Mutational analysis of a nanobody designed against a RelE/ParE family toxin

Target, a type II toxin-antitoxin system RelE/ParE family toxin from Pseudomonadota: MRIVRTTLFERSLRKLGASAADLEKLEADIAANPDAGDVIQGLRGARKARFSMAGRGKSGGGRAIYVLVVKKDVAYLLLAYSKKDQADLSPAQRKLLVEIVKELTDG

Starting nanobody (VHH): QVQLQESGGGLVQAGGSLRLSCAASGNDSSPSLYGWYRQAPGKEREFVAGILEGLDHPADSVKGRFTISRDNAKNTVYLQMNSLKPEDTAVYYCAAFKGLGLEDYWGQGTQVTVSS

The two are predicted to dock like this:
Amino acid sequence: MRIVRTTLFERSLRKLGASAADLEKLEADIAANPDAGDVIQGLRGARKARFSMAGRGKSGGGRAIYVLVVKKDVAYLLLAYSKKDQADLSPAQRKLLVEIVKELTDG
Amino acid sequence: QVQLQESGGGLVQAGGSLRLSCAASGNDSSPSLYGWYRQAPGKEREFVAGILEGLDHPADSVKGRFTISRDNAKNTVYLQMNSLKPEDTAVYYCAAFKGLGLEDYWGQGTQVTVSS
């Protein structure tokens, strides 16, 4: 399965300070078991994967939101965030994310 | 920091068209995700259209009538509104996002009024 990073994902990952090794492991884990991530209710089947951010002392938990497009054999990485920094998505952000996932899955 | 300024609102007859503009400025920042939202009196703010890396994502209610686009050279996002209806009357807001669950930047809003 191919992994495609959105610009949004890359910016959010950089803000977390995740290493290149952290990213490579996250992508390999998703590629090996794309269905393992938890389905996020209300986001049209987008999934959440856990990952570790080594090199920050005791590692914080990270989360990556991604969507599978099975007919294209691809997973789109949408957003990365820290478990401790997980705030509720704003109503505006949620609606926009829903439309992005819909477009990626319908295409 | 990013500052957003909307323009292009006004009064238009049903069936008419308007193009809204959202100019982005600020230090070192070029958000990759923008959205247009609208709010009519007494209603919650609703999503109109978004754009990620040049791909537009209109809401179902405006699909086929509204198009969002981006001019990276001008740091400007546009909302082309065609076949306007009275129910499109609202204050339209531009928003830019650093990332979901992170800081949002909003414009001041521009009034669109569609008369019968």
């Amino acid at each position: 399965m191919r992994i495609v990073r959105t610009t949004l994902f890359e910016r959010s990952l950089r803000k977390l300070g995740a290493s290149a090794a952290d990213l490579e492991k996250l992508e390999a884990d998703i590629a090996a078991n794309p269905d393992a991530g938890d389905v996020i209710q209300g986001l049209r089947g987008a999934r959440k994967a856990r990952f570790s951010m080594a090199g920050r002392g005791k590692s914080g938990g990270g989360r990556a939101i991604y969507v599978l497009v099975v007919k294209k054999d691809v997973a789109y990485l949408l957003l990365a965030y820290s478990k401790k920094d997980q705030a509720d998505l704003s109503p505006a952000q949620r609606k926009l994310l829903v439309e992005i996932v819909k477009e990626l899955t319908d295409g | 920091q990013v500052q957003l300024q909307e323009s292009g609102g006004g009064l238009v007859q049903a069936g008419g068209s308007l193009r809204l503009s959202c100019a982005a400025s600020g230090n070192d920042s070029s958000p990759s995700l923008y959205g247009w939202y609208r709010q009519a009196p007494g209603k919650e703010r609703e999503f109109v259209a978004g754009i990620l890396e040049g791909l537009d994502h209109p809401a179902d209610s405006v699909k086929g009538r509204f198009t969002i686009s981006r001019d990276n050279a001008k740091n400007t996002v546009y909302l082309q509104m065609n076949s306007l209806k009275p129910e499109d009357t609202a204050v339209y807001y531009c928003a830019a996002f650093k990332g979901l669950g992170l800081e949002d930047y909003w414009g001041q809003g521009t009034q669109v009024t569609v008369s019968s």

The site was largely helical, comprising target residues Thr7 to Lys15 and Ala92 to Glu103, with nearby strand and loop residues. Target Leu8, Leu96 and Ile100 offered nonpolar surface among charged and polar neighbors. The binder's CDR2 reached target Thr7, its CDR3 gathered around target Gln93, and its framework lay against the Ala92 helix.

Numbering is sequential along each chain and follows no antibody scheme. All mutations were in the binder. Every structure and change in binding described here was computed, and none was measured.

(1) The first variant combined p.Ser32Asp, p.Leu52Phe and p.His57Leu. Binder Ser32 had grazed target Leu8 and Arg11, Leu52 had rested on target Leu8 and Ile100, and His57 on target Glu99, Ile100 and Glu103. The variant was predicted to bind more tightly and became the best design so far. Binder Asp32 settled against target Leu8, Phe52 kept the leucine's partners, and Leu57 covered target Ile100 and Glu103. Better nonpolar coverage may explain the gain, although no mutation was tested alone.

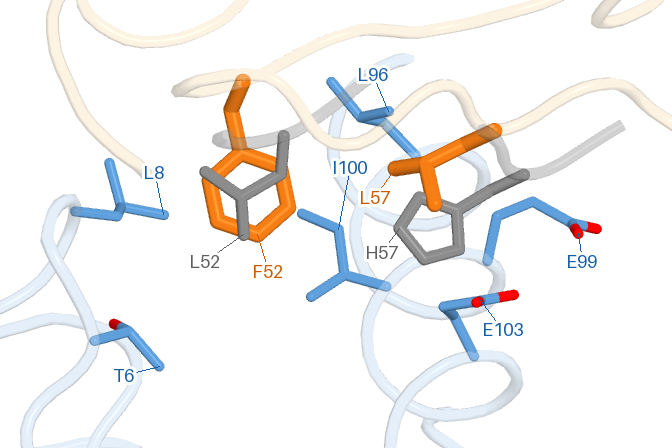
Binder p.His57Leu and p.Leu52Phe near target Leu8, Ile100 and Glu103, with old side chains gray, new ones orange and target residues blue. In every panel, a dashed line is a polar contact in that particular model; the text goes by what most predictions agree on, which may be fewer bonds.

(2) In CDR3, p.Phe97Ser, p.Gly101Asp and p.Leu102Trp were made together. Binder Phe97 had lain against target Ala92, Gln93 and Leu96, while the other two residues hydrogen-bonded to Gln93 through their backbones. The calculation strongly disfavored the combination. No reliable complex emerged, so loss of the aromatic ring's packing is only a possible cause.

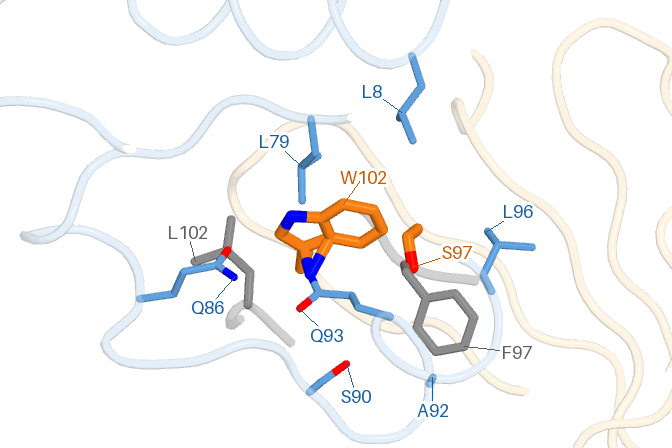
Binder p.Leu102Trp and p.Phe97Ser with target Leu79, Ala92, Gln93 and Leu96.

(3) The mutations p.Gly50Met and p.Leu102His replaced a glycine that skimmed target Leu96 and a leucine whose backbone bonded to target Gln93. The modelled interaction got weaker. Binder Met50 reached target Leu96 and Glu99, but the nanobody shifted, His102 made only faint contacts, and binder Tyr37 lost its hold on target Ala92. Added bulk at position 50 may have displaced the framework.

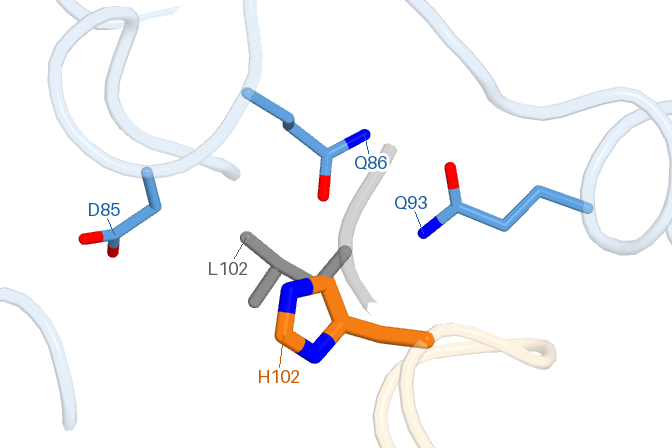
Binder p.Leu102His with target Asp85, Gln86 and Gln93.

(4) This variant carried p.Tyr34Arg, p.Leu57Ser and p.Phe97Pro. Binder Tyr34 had brushed target Leu96, Leu57 had covered target Ile100 and Glu103, and Phe97 had met target Ala92, Gln93 and Leu96. Binding was predicted to diminish greatly, and the nanobody could not be placed with confidence. Removing two nonpolar contacts, or constraining the backbone with proline, could have been responsible.

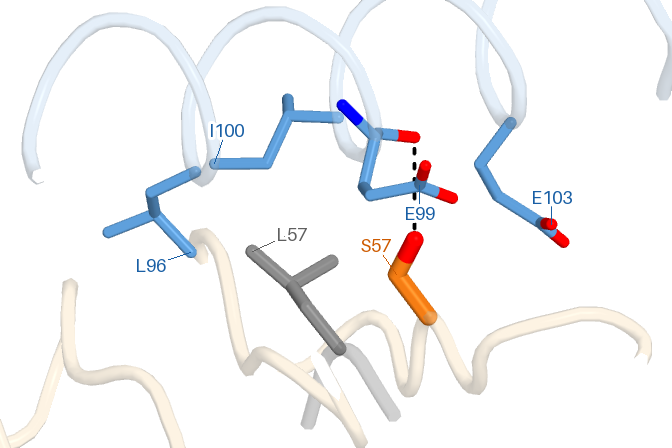
Binder p.Leu57Ser with target Glu99, Ile100 and Glu103.

(5) Next came p.Lys98Asp and p.Leu100Val. Binder Lys98 had sat near target Lys15, and Leu100 against target Leu79, Leu89, Gln93 and Leu97. The pair was predicted to boost binding and was carried forward. Binder Val100 now met target Lys15 and Leu16, while binder Leu102 took over target Leu79 and Leu89. The new aspartate scarcely contacted target Lys15, but reversing the charge plausibly relieved repulsion.

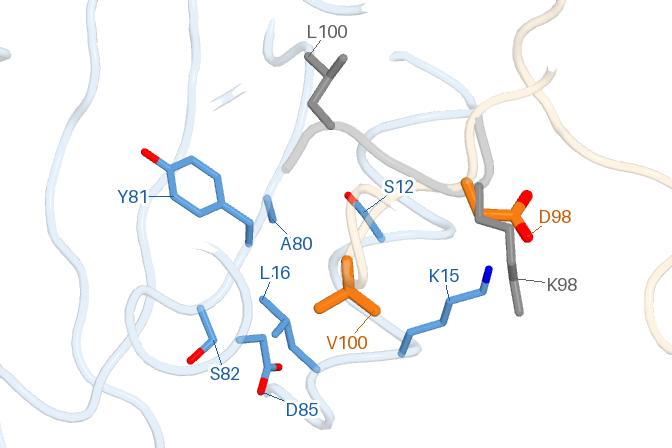
Binder p.Leu100Val and p.Lys98Asp with target Ser12, Lys15 and Leu16, the old binder overlaid on the new pose.

(6) The mutations p.Leu57Ile and p.Phe97Val altered a leucine lying on target Glu99, Ile100 and Glu103 and the ring lying on target Ala92, Gln93 and Leu96. This variant was predicted to bind much more weakly and yielded no dependable pose. Both replacements were nonpolar but beta-branched, suggesting that size and shape mattered as well as hydrophobicity.

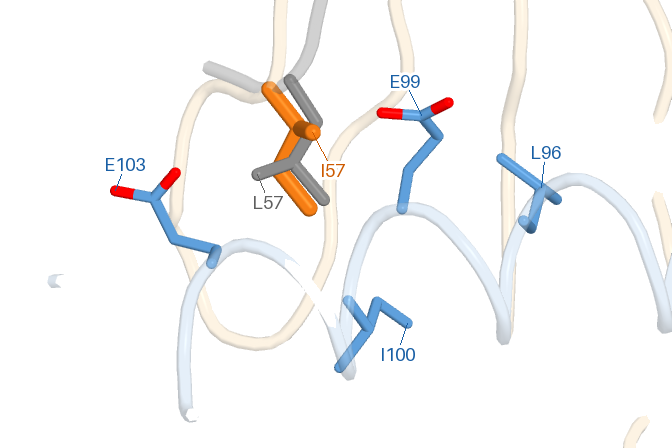
Binder p.Leu57Ile with target Glu99, Ile100 and Glu103.

(7) Here p.Pro31Ile and p.Leu33Ala accompanied p.Leu102Arg. Binder Pro31 had grazed target Arg11, and Leu33 had contacted target Leu8 and Leu96. Binder Leu102 had touched target Leu79, Tyr81, Gln86 and Leu89, with a backbone bond to Gln93. Predicted binding was essentially unchanged, and the set was not kept. In a shifted pose, the binder's CDR1 backbone made new bonds to target Arg11 and Lys15, perhaps offsetting reduced packing and the approach of binder Arg102 to the like-charged Lys15.

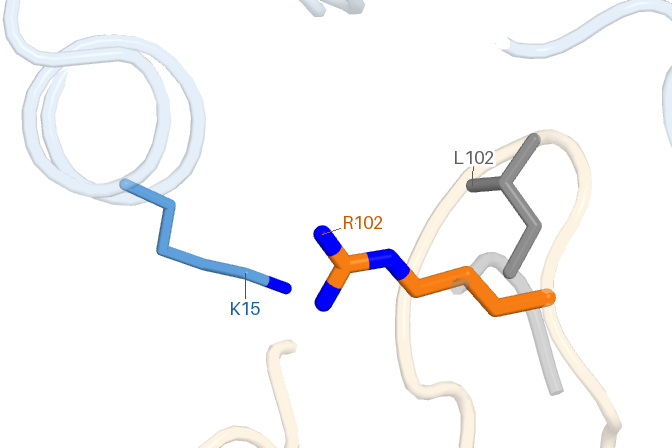
Binder p.Leu102Arg with target Lys15, the old binder overlaid on the new pose.

(8) This variant paired p.Asp28Glu with p.Glu53Ile. Binder Asp28 had only approached target Lys15, whereas Glu53 had rested on target Thr6 and Thr7, hydrogen-bonding to the Thr7 side chain and the backbone of Thr7 and Leu8. The pair was predicted to be very harmful. Binder Glu28 found no stable partner, and Ile53 hardly reached target Thr7. The likeliest cause was that an isoleucine side chain cannot accept hydrogen bonds.

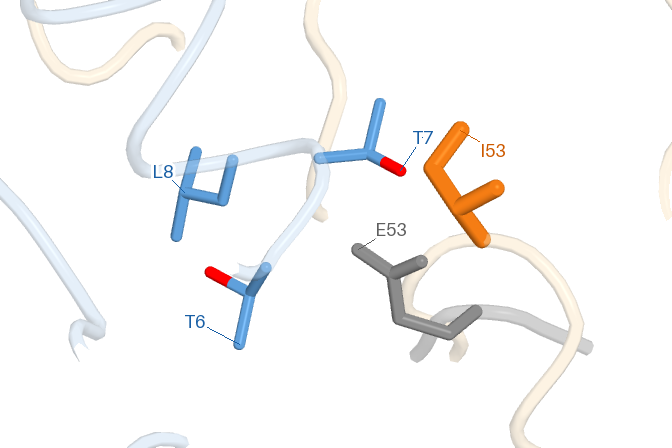
Binder p.Glu53Ile with target Thr6, Thr7 and Leu8.

(9) In CDR1, p.Pro31Val and p.Leu33Phe replaced the proline near target Arg11 and the leucine on target Leu8 and Leu96. The calculation disfavored them. Binder Phe33 added target Ile100, and the Val31 backbone bonded to target Arg11. However, binder Ser30 and Asp32 lost contacts with that arginine, and binder Glu53 lost its bond to the target Thr7 side chain. The larger ring may have unsettled its neighbors.

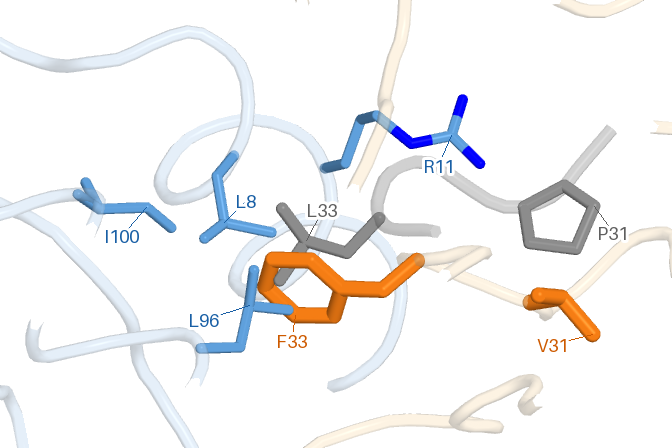
Binder p.Leu33Phe and p.Pro31Val with target Leu8, Arg11, Leu96 and Ile100.

(10) The mutations p.Tyr34Phe and p.Glu53Asn changed the tyrosine that brushed target Leu96 and the glutamate bonded to target Thr7 and Leu8. The variant was predicted to bind more weakly. Binder Phe34 remained peripheral, while Asn53 bonded to the target Thr7 side chain but not to the backbone. A shorter, neutral amide was probably an incomplete substitute for the carboxylate.

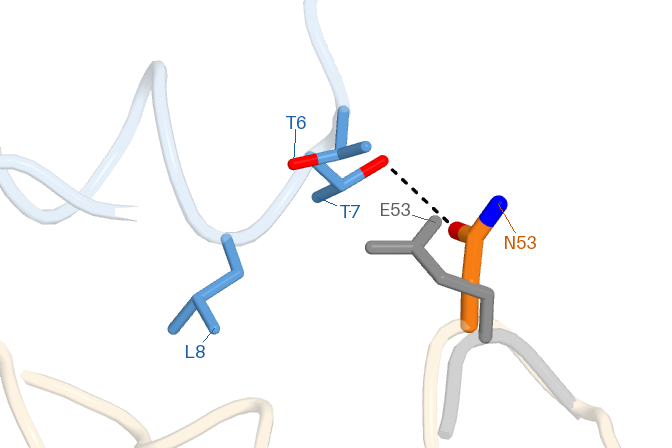
Binder p.Glu53Asn with target Thr6, Thr7 and Leu8.

(11) This variant combined p.Ser30Asp, p.Phe97Trp and p.Asp104Arg. The binder's Ser30 backbone had bonded to target Arg11, Phe97 had covered target Ala92, Gln93 and Leu96, and Asp104 had hydrogen-bonded to target Ser90 and Gln93. The modelled interaction got far weaker, leaving no trustworthy structure to inspect. Crowding by tryptophan and loss of the aspartate's bonds were both plausible causes.

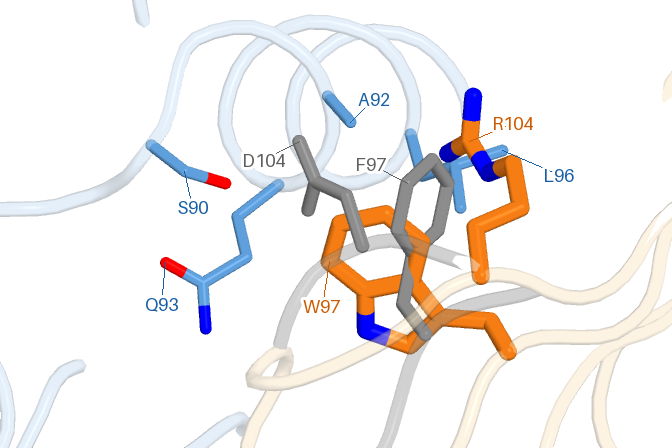
Binder p.Phe97Trp and p.Asp104Arg with target Ser90, Ala92, Gln93 and Leu96.

(12) Next, p.Leu33Ala was paired with p.Gly99Tyr. Binder Leu33 had contacted target Leu8 and Leu96, and Gly99 had lightly touched target Leu8, Ser12, Leu79 and Ala80. Predicted to bind much more tightly, this became the best design so far. Binder Tyr99 nestled against target Leu8, Leu89 and Gln93 and hydrogen-bonded to the Gln93 backbone. Binder Asp98 gained a salt bridge to target Arg11 and a backbone bond to Gln93. The tyrosine probably filled vacant space, and binder Ala33, now just grazing target Leu96, may have made room.

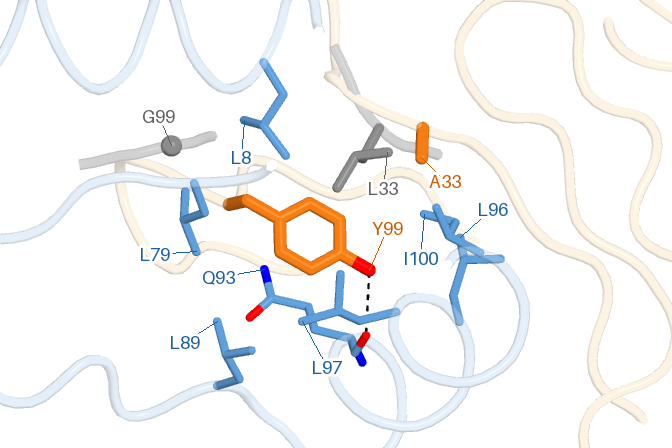
Binder p.Gly99Tyr and p.Leu33Ala with target Leu8, Leu89, Gln93 and Leu96.

(13) The mutations p.Phe52Val and p.Leu102Arg replaced a ring spanning target Thr6, Leu8 and Ile100 and a leucine loosely adjoining target Asp88, Leu89 and Gln93. They were predicted to diminish binding. Binder Arg102 bonded to the backbone of target Asp85 and Ala87, but Val52 reached only target Ile100, and binder Glu53 lost its bonds to the target backbone. The ring may have helped position that glutamate.

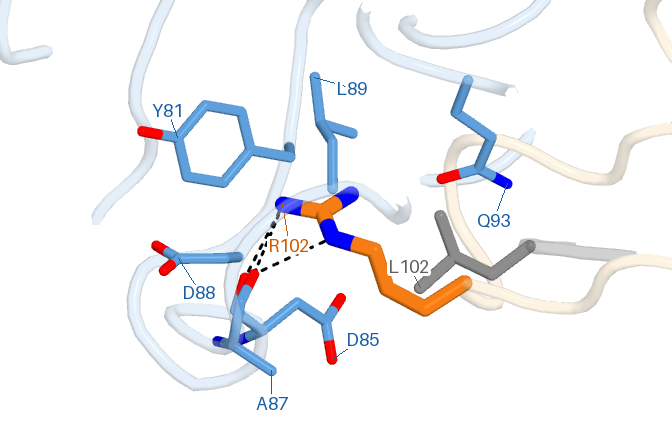
Binder p.Leu102Arg with target Asp85, Ala87 and Leu89.

(14) This variant carried p.Pro31Ile, p.Tyr34Arg and p.Leu102Lys. Binder Pro31 had lacked a steady partner, Tyr34 had skimmed target Leu96, and Leu102 had brushed target Asp88, Leu89 and Gln93. The calculation favored the set, and it was retained. Binder Ile31 and Arg34 added no contacts, but Lys102 hydrogen-bonded to the target Asp85 backbone, and binder Ser30 regained its backbone bond to target Arg11. A positive charge may have suited the acidic target loop, although its contribution was not isolated.

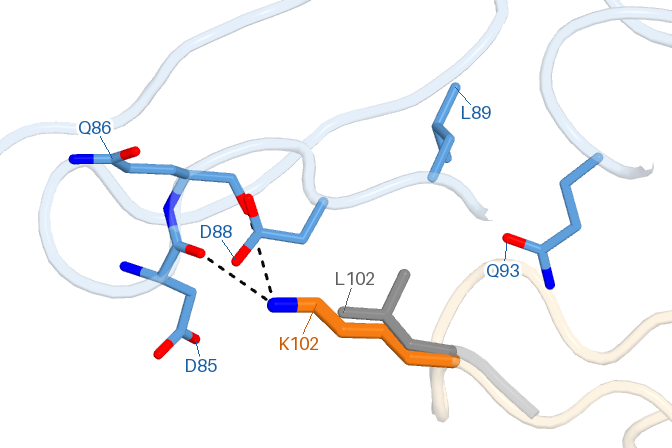
Binder p.Leu102Lys with target Asp85, Asp88 and Leu89.

(15) Here p.Ser30Asp joined p.Phe97Ile and p.Tyr99Leu. The serine's backbone had bonded to target Arg11, the phenylalanine had covered target Ala92, Gln93 and Leu96, and the tyrosine had engaged target Leu8, Leu89 and Gln93. The combination was predicted to be harmful. Binder Asp30 formed a salt bridge with target Arg11, but Ile97 kept only target Leu96, and Leu99 lost target Leu89 and the bond to Gln93. Losing both rings probably outweighed the new charge pair.

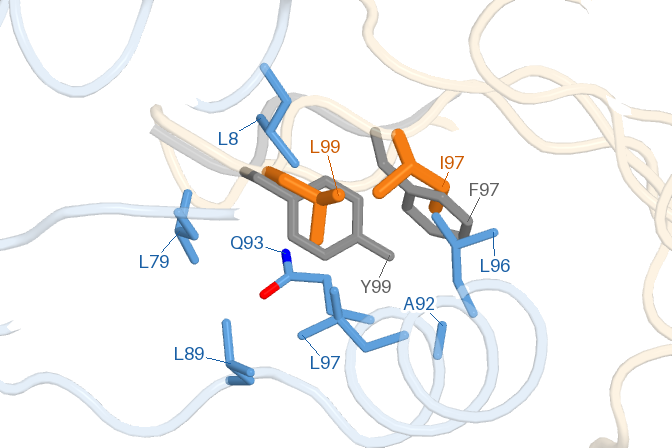
Binder p.Tyr99Leu and p.Phe97Ile with target Leu8, Leu89, Gln93 and Leu96.

(16) The mutations p.Leu55Phe and p.Tyr99Arg replaced a leucine on target Glu103 and the tyrosine on target Leu8, Leu89 and Gln93. The variant was predicted to bind far more weakly. The pose moved, and binder Arg99 only grazed target Lys15 and Gln93, although Phe55 added target Leu104 and binder Asp28 paired with target Arg11 and Lys15. A charged side chain was probably ill suited to the tyrosine's largely nonpolar niche.

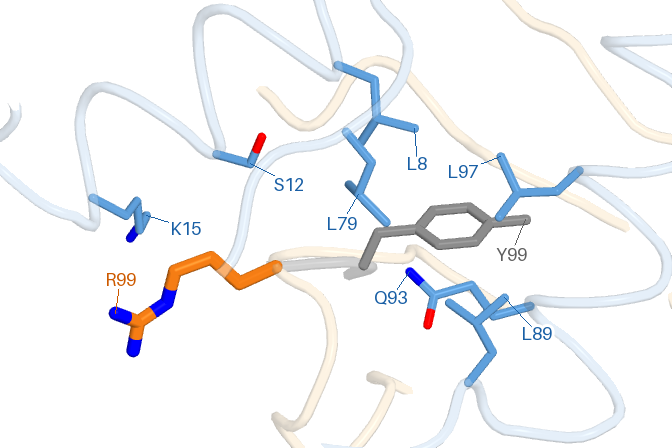
Binder p.Tyr99Arg with target Leu8, Lys15, Leu89 and Gln93.

The best design overall was variant 14, predicted to bind far more tightly than the starting nanobody, with a confidently modelled interface. It carried p.Pro31Ile, p.Ser32Asp, p.Leu33Ala, p.Tyr34Arg, p.Leu52Phe, p.His57Leu, p.Lys98Asp, p.Gly99Tyr, p.Leu100Val and p.Leu102Lys.

Final sequence: QVQLQESGGGLVQAGGSLRLSCAASGNDSSIDARGWYRQAPGKEREFVAGIFEGLDLPADSVKGRFTISRDNAKNTVYLQMNSLKPEDTAVYYCAAFDYVGKEDYWGQGTQVTVSS

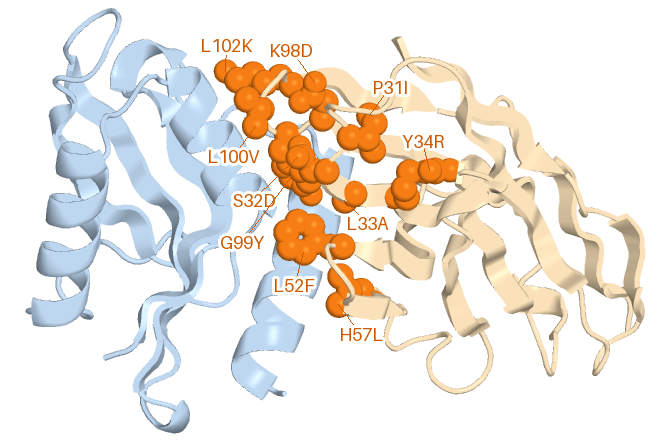
The final complex, with the target pale blue, the binder pale orange and side chains differing from the start as orange spheres.

Because mutations came in groups, preferences at single positions remain inferences. The predictions favored aromatic binder residues, Phe97 and Tyr99, around target Gln93 and the nearby leucines, with a small residue at binder position 33. They also favored binder Phe52 and Leu57 over target Ile100, and binder Glu53 bonded to the backbone of target Thr7 and Leu8. Acidic binder residues at 32 and 98 suited target Arg11, and binder Lys102 suited the target Asp85 loop. Binder Tyr37, Phe47 and Trp106 supported the interface along the target Ala92 helix, while binder Asp104 bonded to target Ser90 and Gln93. The predictions argued against combinations that replaced binder Phe97, Tyr99 or Glu53, shrank position 52, put serine or isoleucine at 57, added bulk at 33 or 50, or reversed the charge at 104.